# Substitutions in a minibinder against shikimate kinase

Target, shikimate kinase from Bacillota: MKKENIVLIGMPGVGKSTIGVVLAKVLGYEFIDADLLIQKAEGKLLREIIEEKGTDGFIEVENRVNSQIRTTHSVIATGGSVVYGKEAMEHLGSIGTIVYLKQNLKPLERRLRNIKGRGVVLKPGQTLAGLYKERVVLYEKYADIIVDEYKLNVEQTLDAVLQALKEKNGTEKAEDE

Starting binder, 78 residues: MNFYSEESLRDIFIKIIENIEDYDDAISEEFVEKWKKKFEKVDFDNYKELLEAVDEFMEDFDEEIEEEDEEEEEEEEQ

Co-folded model of the target and the binder:
């Protein structure tokens, strides 16, 4: 079966949605922001969901909503904690190619310094650096493609994603699939 | 769950921009209104124009966060 979606994973921030919109335009694809879908499904802001249900409750909602996405020819930008949901990740991987947009911790700390409820799910006593180390393991585990954004602008990142997608599709065809 | 979007890419991205100030205390209402107005005018069918606007947005976003940090440091030095 041909995977006709592109799923963007990575640490929280507006950067995934920004790359996602331009990528969708280049490909002629639809664009889905999973965090907006979560807010629509729950009728609440992400921050409100976390306040009411806690970190684990938010992850359960995120897992459920992402597991229910049914689409083709779409770029799907996901929340930073989606990788904690086994069902969500199995489903997303079944409908699309998973692309990890990797950033180094230092630029991320500046972008995330004052973030409330953008899916930054911290355990008690956990630092952002600790969260980063934990999540990088999961992002790399689930990714079909890893694109390192370090010192790349949006155009360069987009070109790297497109090139990696082309190489992946070429390899799959060569294997008679 | 039906994910067919009736919204254009522009409408979705503007909604994302509108929500920034709800989730990032470093980002002002003025920043959000500036970029909302910009992306209302950008030609999403002109790839070069869209890409330039998106690059500029991300640079301005990073500068907005850095500018707030620098103001705090300057006050401490005085």
């Amino acid at each position: 079966m041909k995977k006709e979606n592109i799923v963007l994973i990575g640490m929280p921030g507006v950067g995934k949605s920004t790359i996602g919109v331009v990528l969708a335009k280049v490909l002629g694809y639809e664009f889905i922001d999973a965090d907006l879908l979560i807010q629509k499904a729950e009728g609440k802001l992400l921050r409100e969901i976390i306040e009411e249900k806690g970190t684990d409750g938010f992850i359960e909602v995120e897992n459920r909503v992402n597991s229910q996405i049914r689409t083709t020819h779409s770029v799907i930008a996901t929340g930073g904690s989606v990788v904690y949901g086994k069902e969500a990740m199995e489903h997303l991987g079944s409908i699309g190619t998973i692309v990890y947009l990797k950033q180094n911790l230092k630029p991320l700390e500046r972008r995330l310094r004052n973030i409330k409820g953008r899916g930054v799910v911290l355990k008690p006593g956990q630092t952002l650096a600790g969260l980063y180390k934990e999540r990088v393991v999961l992002y790399e585990k689930y990714a079909d493609i890893i694109v390192d954004e370090y010192k790349l602008n949006v155009e360069q990142t987009l070109d790297a994603v497109l090139q990696a997608l082309k190489e992946k599709n070429g390899t799959e065809k060569a294997e008679d699939e | 769950m039906n994910f067919y979007s009736e919204e254009s890419l522009r409408d979705i991205f503007i909604k994302i921009i509108e929500n920034i100030e709800d989730y990032d205390d470093a980002i002002s209402e003025e920043f959000v209104e500036k970029w909302k107005k910009k992306f209302e005018k950008v030609d999403f069918d002109n790839y070069k124009e869209l890409l330039e606007a998106v690059d500029e947005f991300m640079e301005d976003f990073d500068e907005e966060i850095e500018e707030e940090d620098e103001e705090e440091e300057e006050e401490e030095e005085q």

The site combined a largely nonpolar patch (target Val14, Thr18, Val21, Val22, Phe31 and Val154) with basic side chains (target Lys25, Arg110, Arg111 and Arg113). The starting binder covered it with helices 1 and 3 and nearby loops. Below, target residues are labelled as such, and all others belong to the binder.

All structures and binding effects here came from computation, not measurement. Each candidate was compared with its parent, the best design up to that point.

## E6D+I12N+D22N+M58H

Carrying E6D+I12N+D22N+M58H, the binder was predicted to be stronger than the starting design, and it became the parent. In helix 3, Met58 had rested against target Val14, Thr18 and Val154, whereas His58 hydrogen-bonded to that threonine. Asp6 gained a salt bridge to target Lys25, Asn22 added contact with target Leu45, and Asn12 stayed against target Phe31. The pose also shifted, and no single substitution could be credited.

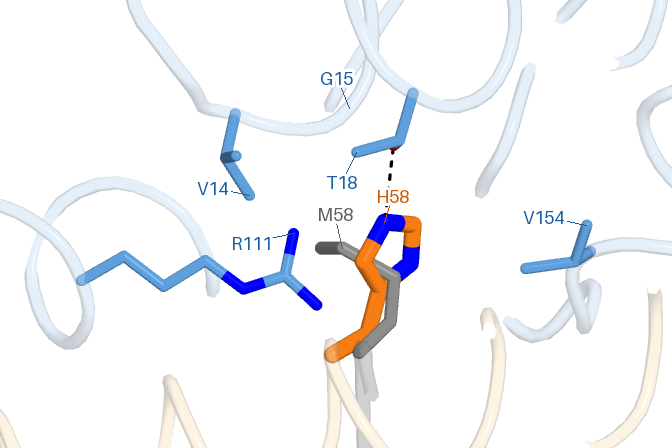
M58H near target Val14, Thr18 and Val154, with the old side chain in gray, the new one in orange and target residues in blue. Here and below, any dashes link polar atoms that lie close in one sampled model; only those that persist from model to model count as bonds in the text.

## I20T+F57M+D69K

Predicted affinity fell sharply with I20T+F57M+D69K, and the parent was kept. Ile20 in helix 1 and Phe57 in helix 3 had both covered target Val14. Neither replacement did, and Phe61 lost that contact too. Uncovering the valine may have been costly, as may placing a positive Lys69 near target Arg113.

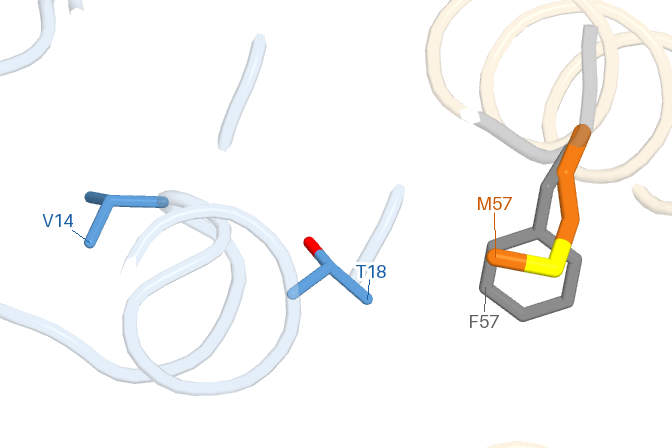
F57M beside target Val14 and Thr18.

## I16K+H58L+E73D

With I16K+H58L+E73D, the modelled binder held the target far less firmly and was dropped. Ile16 in helix 1 had lain against target Ser17 and Thr18. Lys16 left the threonine and formed salt bridges with target Asp33 and Asp35, which perhaps did not repay the cost of burying a charge. Leu58 could not keep the hydrogen bond to target Thr18, while position 73 remained off the interface.

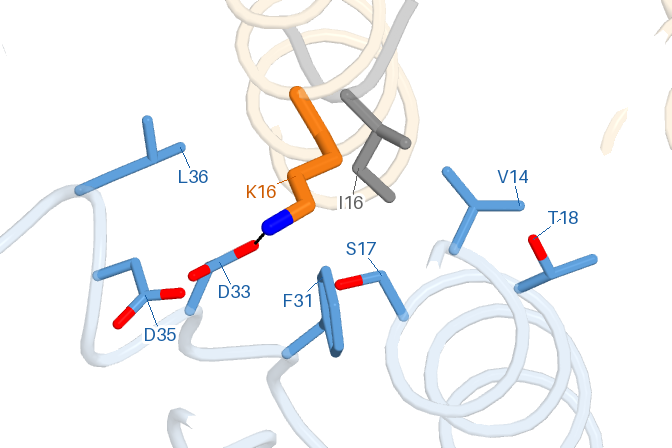
I16K among target Ser17, Thr18, Asp33 and Asp35.

## D45W+Y47F+D55W

According to the prediction, D45W+Y47F+D55W made the binder much worse at holding the target, so the parent stood. The tryptophans removed the salt bridge from loop residue Asp45 to target Lys25 and the hydrogen bond from Asp55 in helix 3 to the backbone of target Val154. Phe47 touched more of the target than Tyr47 had, but apparently could not make up for those polar links.

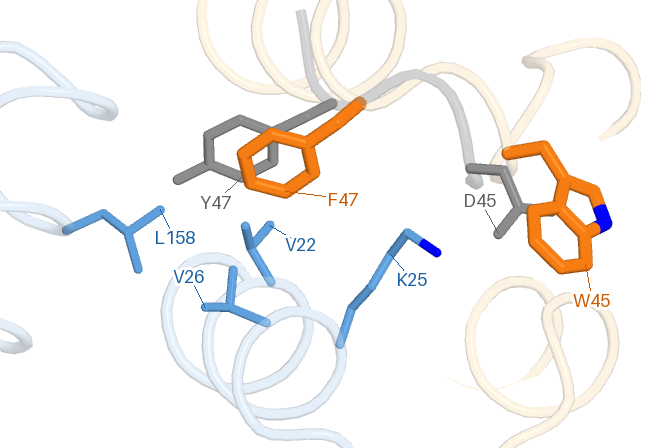
Y47F and D45W with target Val22, Lys25, Val26 and Leu158.

## F57Y+D62S+E67G+E76N

The computed effect of F57Y+D62S+E67G+E76N, all in helix 3, was strongly unfavorable, and the set was discarded. Ser62 gave up the salt bridge to target Arg111. Tyr57 kept target Thr18 but lost target Val14, as did Ile20 and Phe61. Positions 67 and 76 made no lasting contact before or after, although glycine may have destabilized the helix.

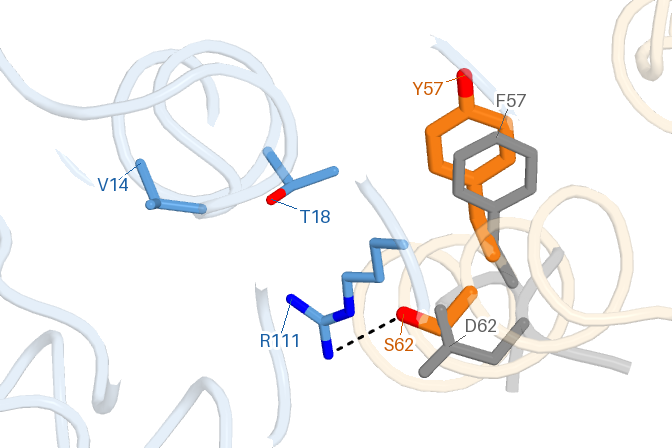
F57Y and D62S with target Val14, Thr18 and Arg111.

## F13M+N46D+E68Y

The F13M+N46D+E68Y change increased predicted affinity and was carried forward. In helix 1, Met13 lay against target Thr18 and Val21 as Phe13 had. Tyr68 reached target Asn114, which Glu68 had not, and Asp46 stayed clear of the target. Asp24 and Ala26 also gained contact with target Ile115 and Asn114, respectively, so better coverage of that target loop may have contributed.

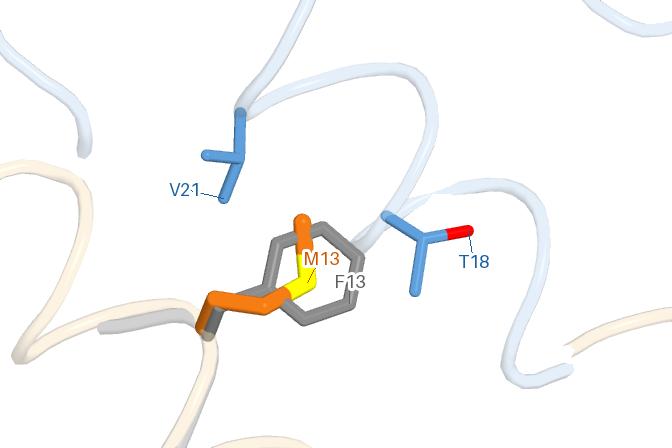
F13M beside target Thr18 and Val21.

## I16V+I20M+V54T

Carrying I16V+I20M+V54T, the binder was expected to be about as strong as the parent, which stayed. The shorter Val16 kept target Ser17 but lost target Phe31, Met20 still covered target Val14, and Thr54 in helix 3 touched target Val22 as well as target Val154. Small gains and losses may have cancelled.

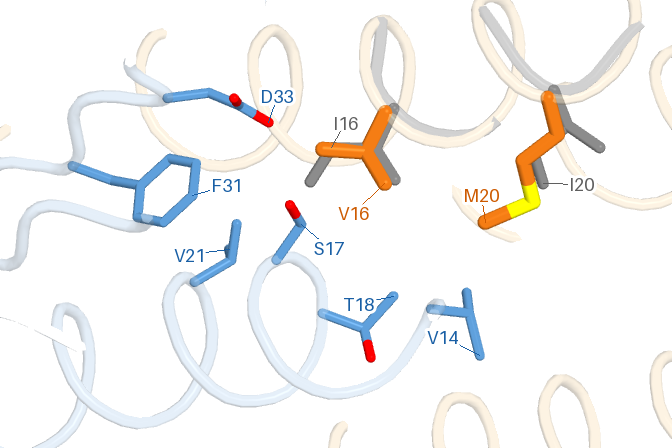
I16V and I20M near target Val14, Ser17 and Phe31.

## D25P+F57L+E71L

Predicted affinity held roughly steady with D25P+F57L+E71L, which was not adopted. In the loop, Pro25 touched target Asn114 but lost the aspartate's backbone hydrogen bond to it and salt bridge to target Lys116. A new bridge from Asp24 to target Arg118 may have compensated. Leu57 only grazed target Thr18, suggesting that the Phe57 ring was not essential. Position 71 remained out of contact.

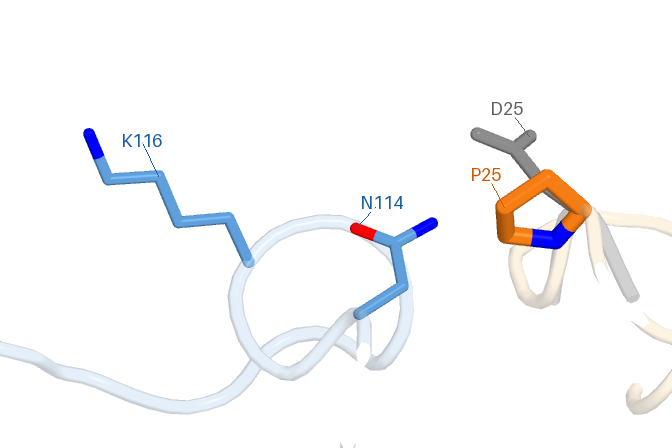
D25P beside target Asn114 and Lys116.

## Y23Q+V54T+D69N

With Y23Q+V54T+D69N, the modelled binder held the target more firmly and became the parent. At the end of helix 1, Gln23 kept the tyrosine's hydrogen bond to target Gln39 but shed its other contacts. Its neighbors Asp24 and Asp25 gained salt bridges to target Arg118 and Arg47, respectively. Thr54 again added target Val22, while Asn69 stayed against target Arg113 without a salt bridge. The loop's new charge pairs may have outweighed the losses, though no substitution was isolated.

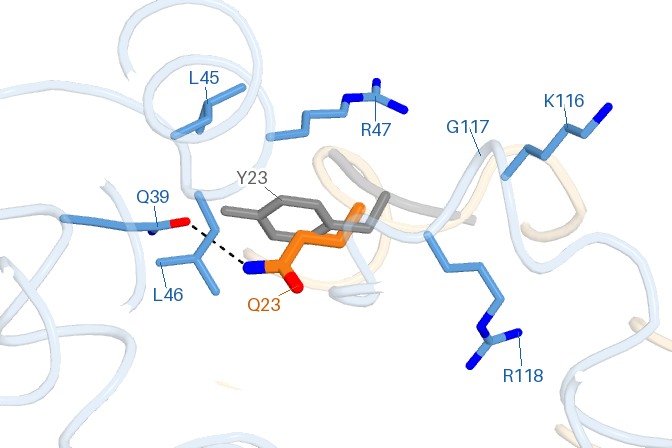
Y23Q among target Gln39, Leu46, Arg47 and Arg118.

## L9E+D45Y+N69S

According to the prediction, L9E+D45Y+N69S made the binder worse at holding the target, and it was set aside. Glu9 in helix 1 paired with target Lys25 but lost the leucine's contacts with target Val21 and Ala24. Tyr45 gave up the existing bridge to that lysine, so the net cost may have been nonpolar contact. Ser69 exchanged contact with target Arg113 for a hydrogen bond to target Asn114.

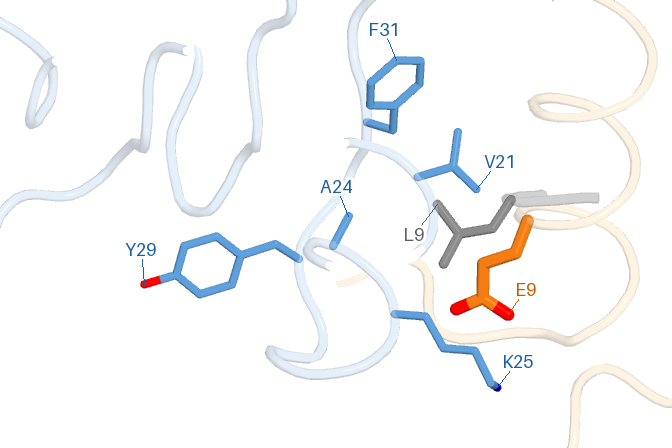
L9E near target Val21, Ala24 and Lys25.

## I16V+K37S+I65V

The computed effect of I16V+K37S+I65V was essentially null, leaving the parent in place. Val16 again lost target Phe31, Val65 in helix 3 leaned on target Arg111 as Ile65 had, and position 37 in helix 2 stayed off the interface. Both isoleucine sites seemed to tolerate a slightly smaller nonpolar residue.

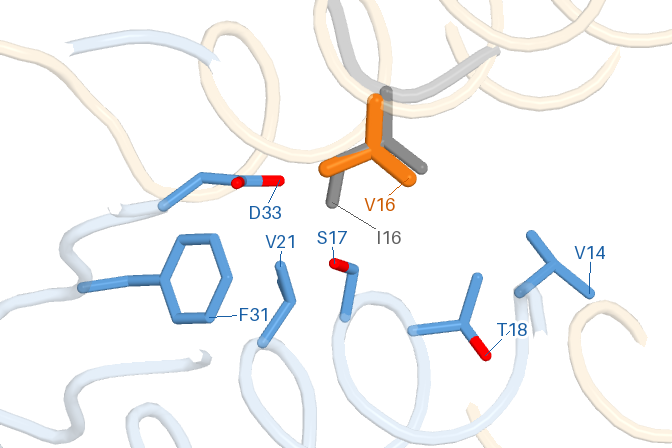
I16V near target Ser17, Thr18 and Phe31.

## D24N+D25P+I65V

The D24N+D25P+I65V change did not appreciably alter predicted affinity and was not kept. The loop lost its salt bridges to target Arg118 and Arg47, but Asn24 and Pro25 settled against target Ile115, and Val65 retained target Arg111. Close packing could apparently stand in for charge pairing in this loop.

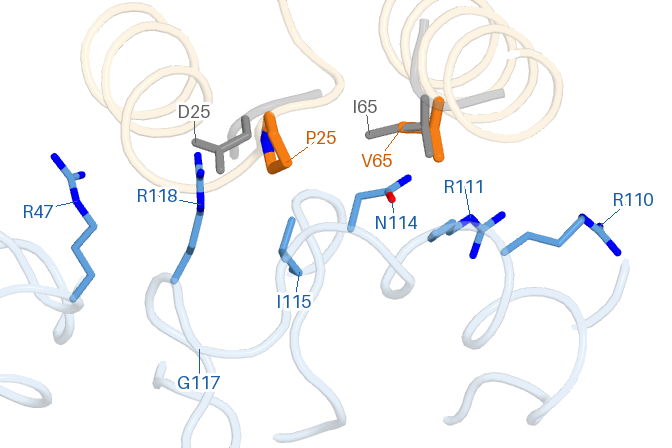
D25P and I65V with target Arg47, Arg111, Ile115 and Arg118.

## S8I+D25P+L51I

Carrying S8I+D25P+L51I, the binder was predicted to be little different from the parent, which remained. Pro25 traded the bridge to target Arg47 for contact with target Asn114. Ile51 in helix 3 kept target Glu155 and added target Leu158, while Ile8 merely brushed target Glu30. These exchanges seemed to balance.

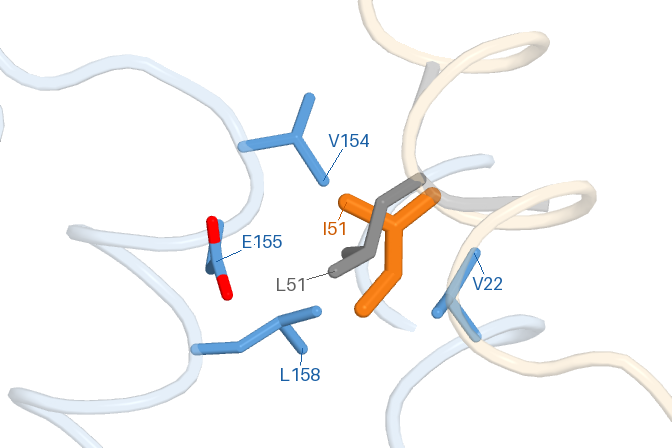
L51I near target Val154, Glu155 and Leu158.

## F44P+I65F+E73P

Predicted affinity was greatly diminished with F44P+I65F+E73P, and the candidate was dropped. The bulkier Phe65 lost the isoleucine's contact with target Arg111, and Pro73 removed a salt bridge that Glu73 made to target Arg113 in this parent. Loop position 44 had only glancing contacts either way. The pose shifted, perhaps because the ring fitted poorly or the prolines strained the backbone.

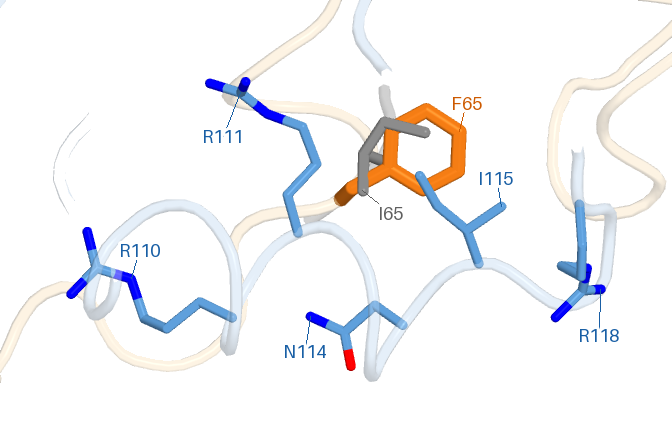
I65F among target Arg110, Arg111 and Asn114.

## N2I+N12T+Y47F+T54Y

With N2I+N12T+Y47F+T54Y, the modelled binder held the target much less firmly, so the parent stayed. Tyr54 reached beyond the threonine's contacts to target Thr18 and Val21, but Met13 lost target Val21, Leu50 lost target Val22 and His58 lost target Ile19. The large ring may have crowded them out. Ile2 also lost target Arg70, whereas Thr12 kept target Phe31 and Phe47 broadened its contacts.

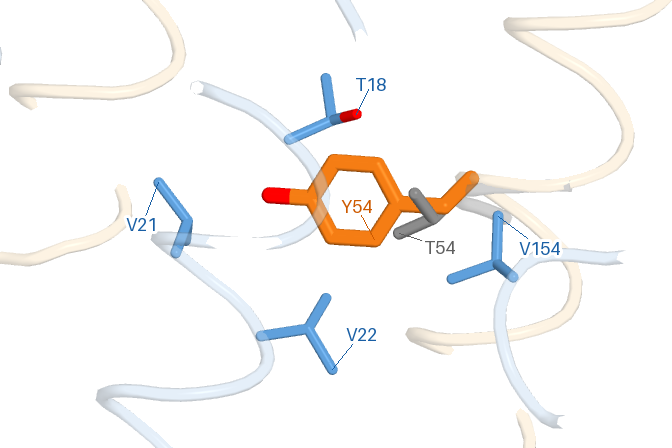
T54Y among target Thr18, Val21, Val22 and Val154.

## M13V+D45Q+D62E

According to the prediction, M13V+D45Q+D62E weakened the binder's hold, and it was not carried forward. Val13 kept target Val21 but no longer reached target Thr18, and neutral Gln45 lost the salt bridge to target Lys25. Glu62 preserved the bridge to target Arg111, making the other two substitutions the likelier causes.

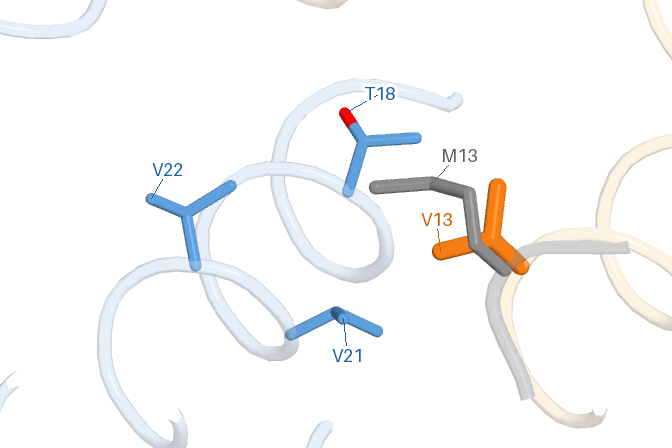
M13V beside target Thr18, Val21 and Val22.

## I16Q+N22T+F44L+D45S

The computed effect of I16Q+N22T+F44L+D45S was strongly unfavorable, and the parent stood. Gln16 kept the isoleucine's contacts and added hydrogen bonds to target Ser17 and Asp33, but nearby Asn19 lost target Leu36 and Gln39. Thr22 behaved like Asn22. Ser45 lost the bridge to target Lys25, although the Leu44 backbone hydrogen-bonded to that lysine. Burying a polar group and removing the charge pair may both have hurt.

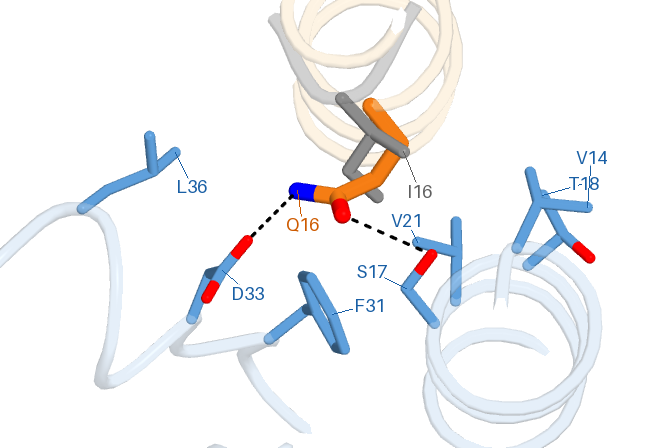
I16Q among target Ser17, Phe31 and Asp33.

## F3Y+M13S+I65F

The F3Y+M13S+I65F change greatly decreased predicted affinity and was discarded. In the N-terminal loop, Phe3 had rested on target Leu37 and Ile69, whereas Tyr3 lay by target Gly28, Tyr29 and His73 in a shifted pose. Small, polar Ser13 lost target Thr18 and scarcely reached target Val21, a plausible cost on this patch. Phe65 kept target Arg111 this time, so its own contacts did not explain the drop.

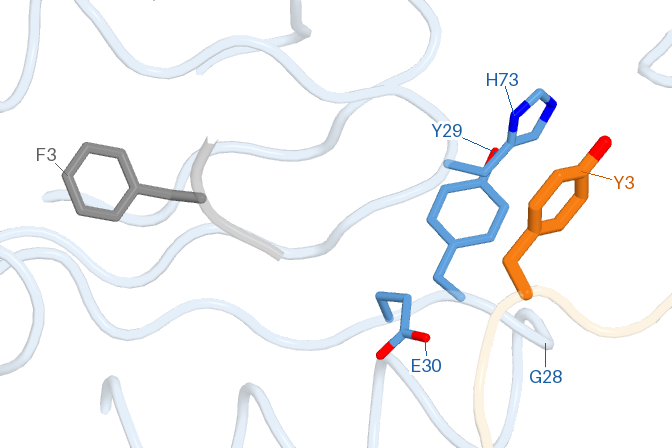
F3Y near target Gly28, Tyr29 and His73, with the old binder laid onto the new pose.

## The resulting design

The best design came from the Y23Q+V54T+D69N candidate, which inherited E6D+I12N+D22N+M58H and F13M+N46D+E68Y. It was predicted to bind far better than the start, and its interface was modelled with confidence.

Final sequence: MNFYSDESLRDNMIKIIENIENQDDAISEEFVEKWKKKFEKVDFDDYKELLEATDEFHEDFDEEIEEYNEEEEEEEEQ

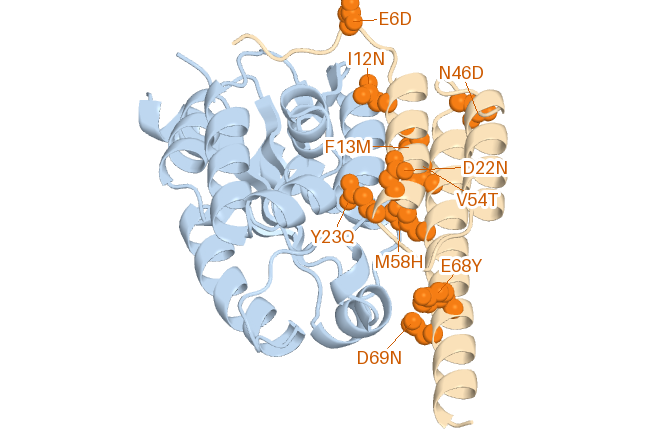
The whole final complex, with the target in pale blue, the binder in pale orange and side chains that differ from the start as orange spheres.

## What the target wants from a binder

Because substitutions came in groups, preferences at single positions are inferences. The predictions favored nonpolar cover over target Val14, Thr18, Val21 and Phe31, supplied by Leu9, Met or Phe at 13, Ile or Val at 16, Ile or Met at 20, and Phe61. Position 57 accepted Phe or Leu, and compact branched residues suited positions 54 (Thr or Val) and 65 (Ile or Val).

Around that core, they favored Asp45 opposite target Lys25, an acidic residue at 62 opposite target Arg111, and hydrogen bonds from His58 to target Thr18, Gln23 to target Gln39, and Asp55 to the backbone of target Val154. Loop positions 24 and 25 tolerated either salt bridges or packing.

The predictions disfavored candidates that replaced Asp45, put polar or charged residues at 9, 13, 16 or 20, added bulky rings at 54, 55 or 65, or introduced glycine or proline into helix 3. New contacts seldom compensated when the nonpolar core or the polar links around it were disturbed.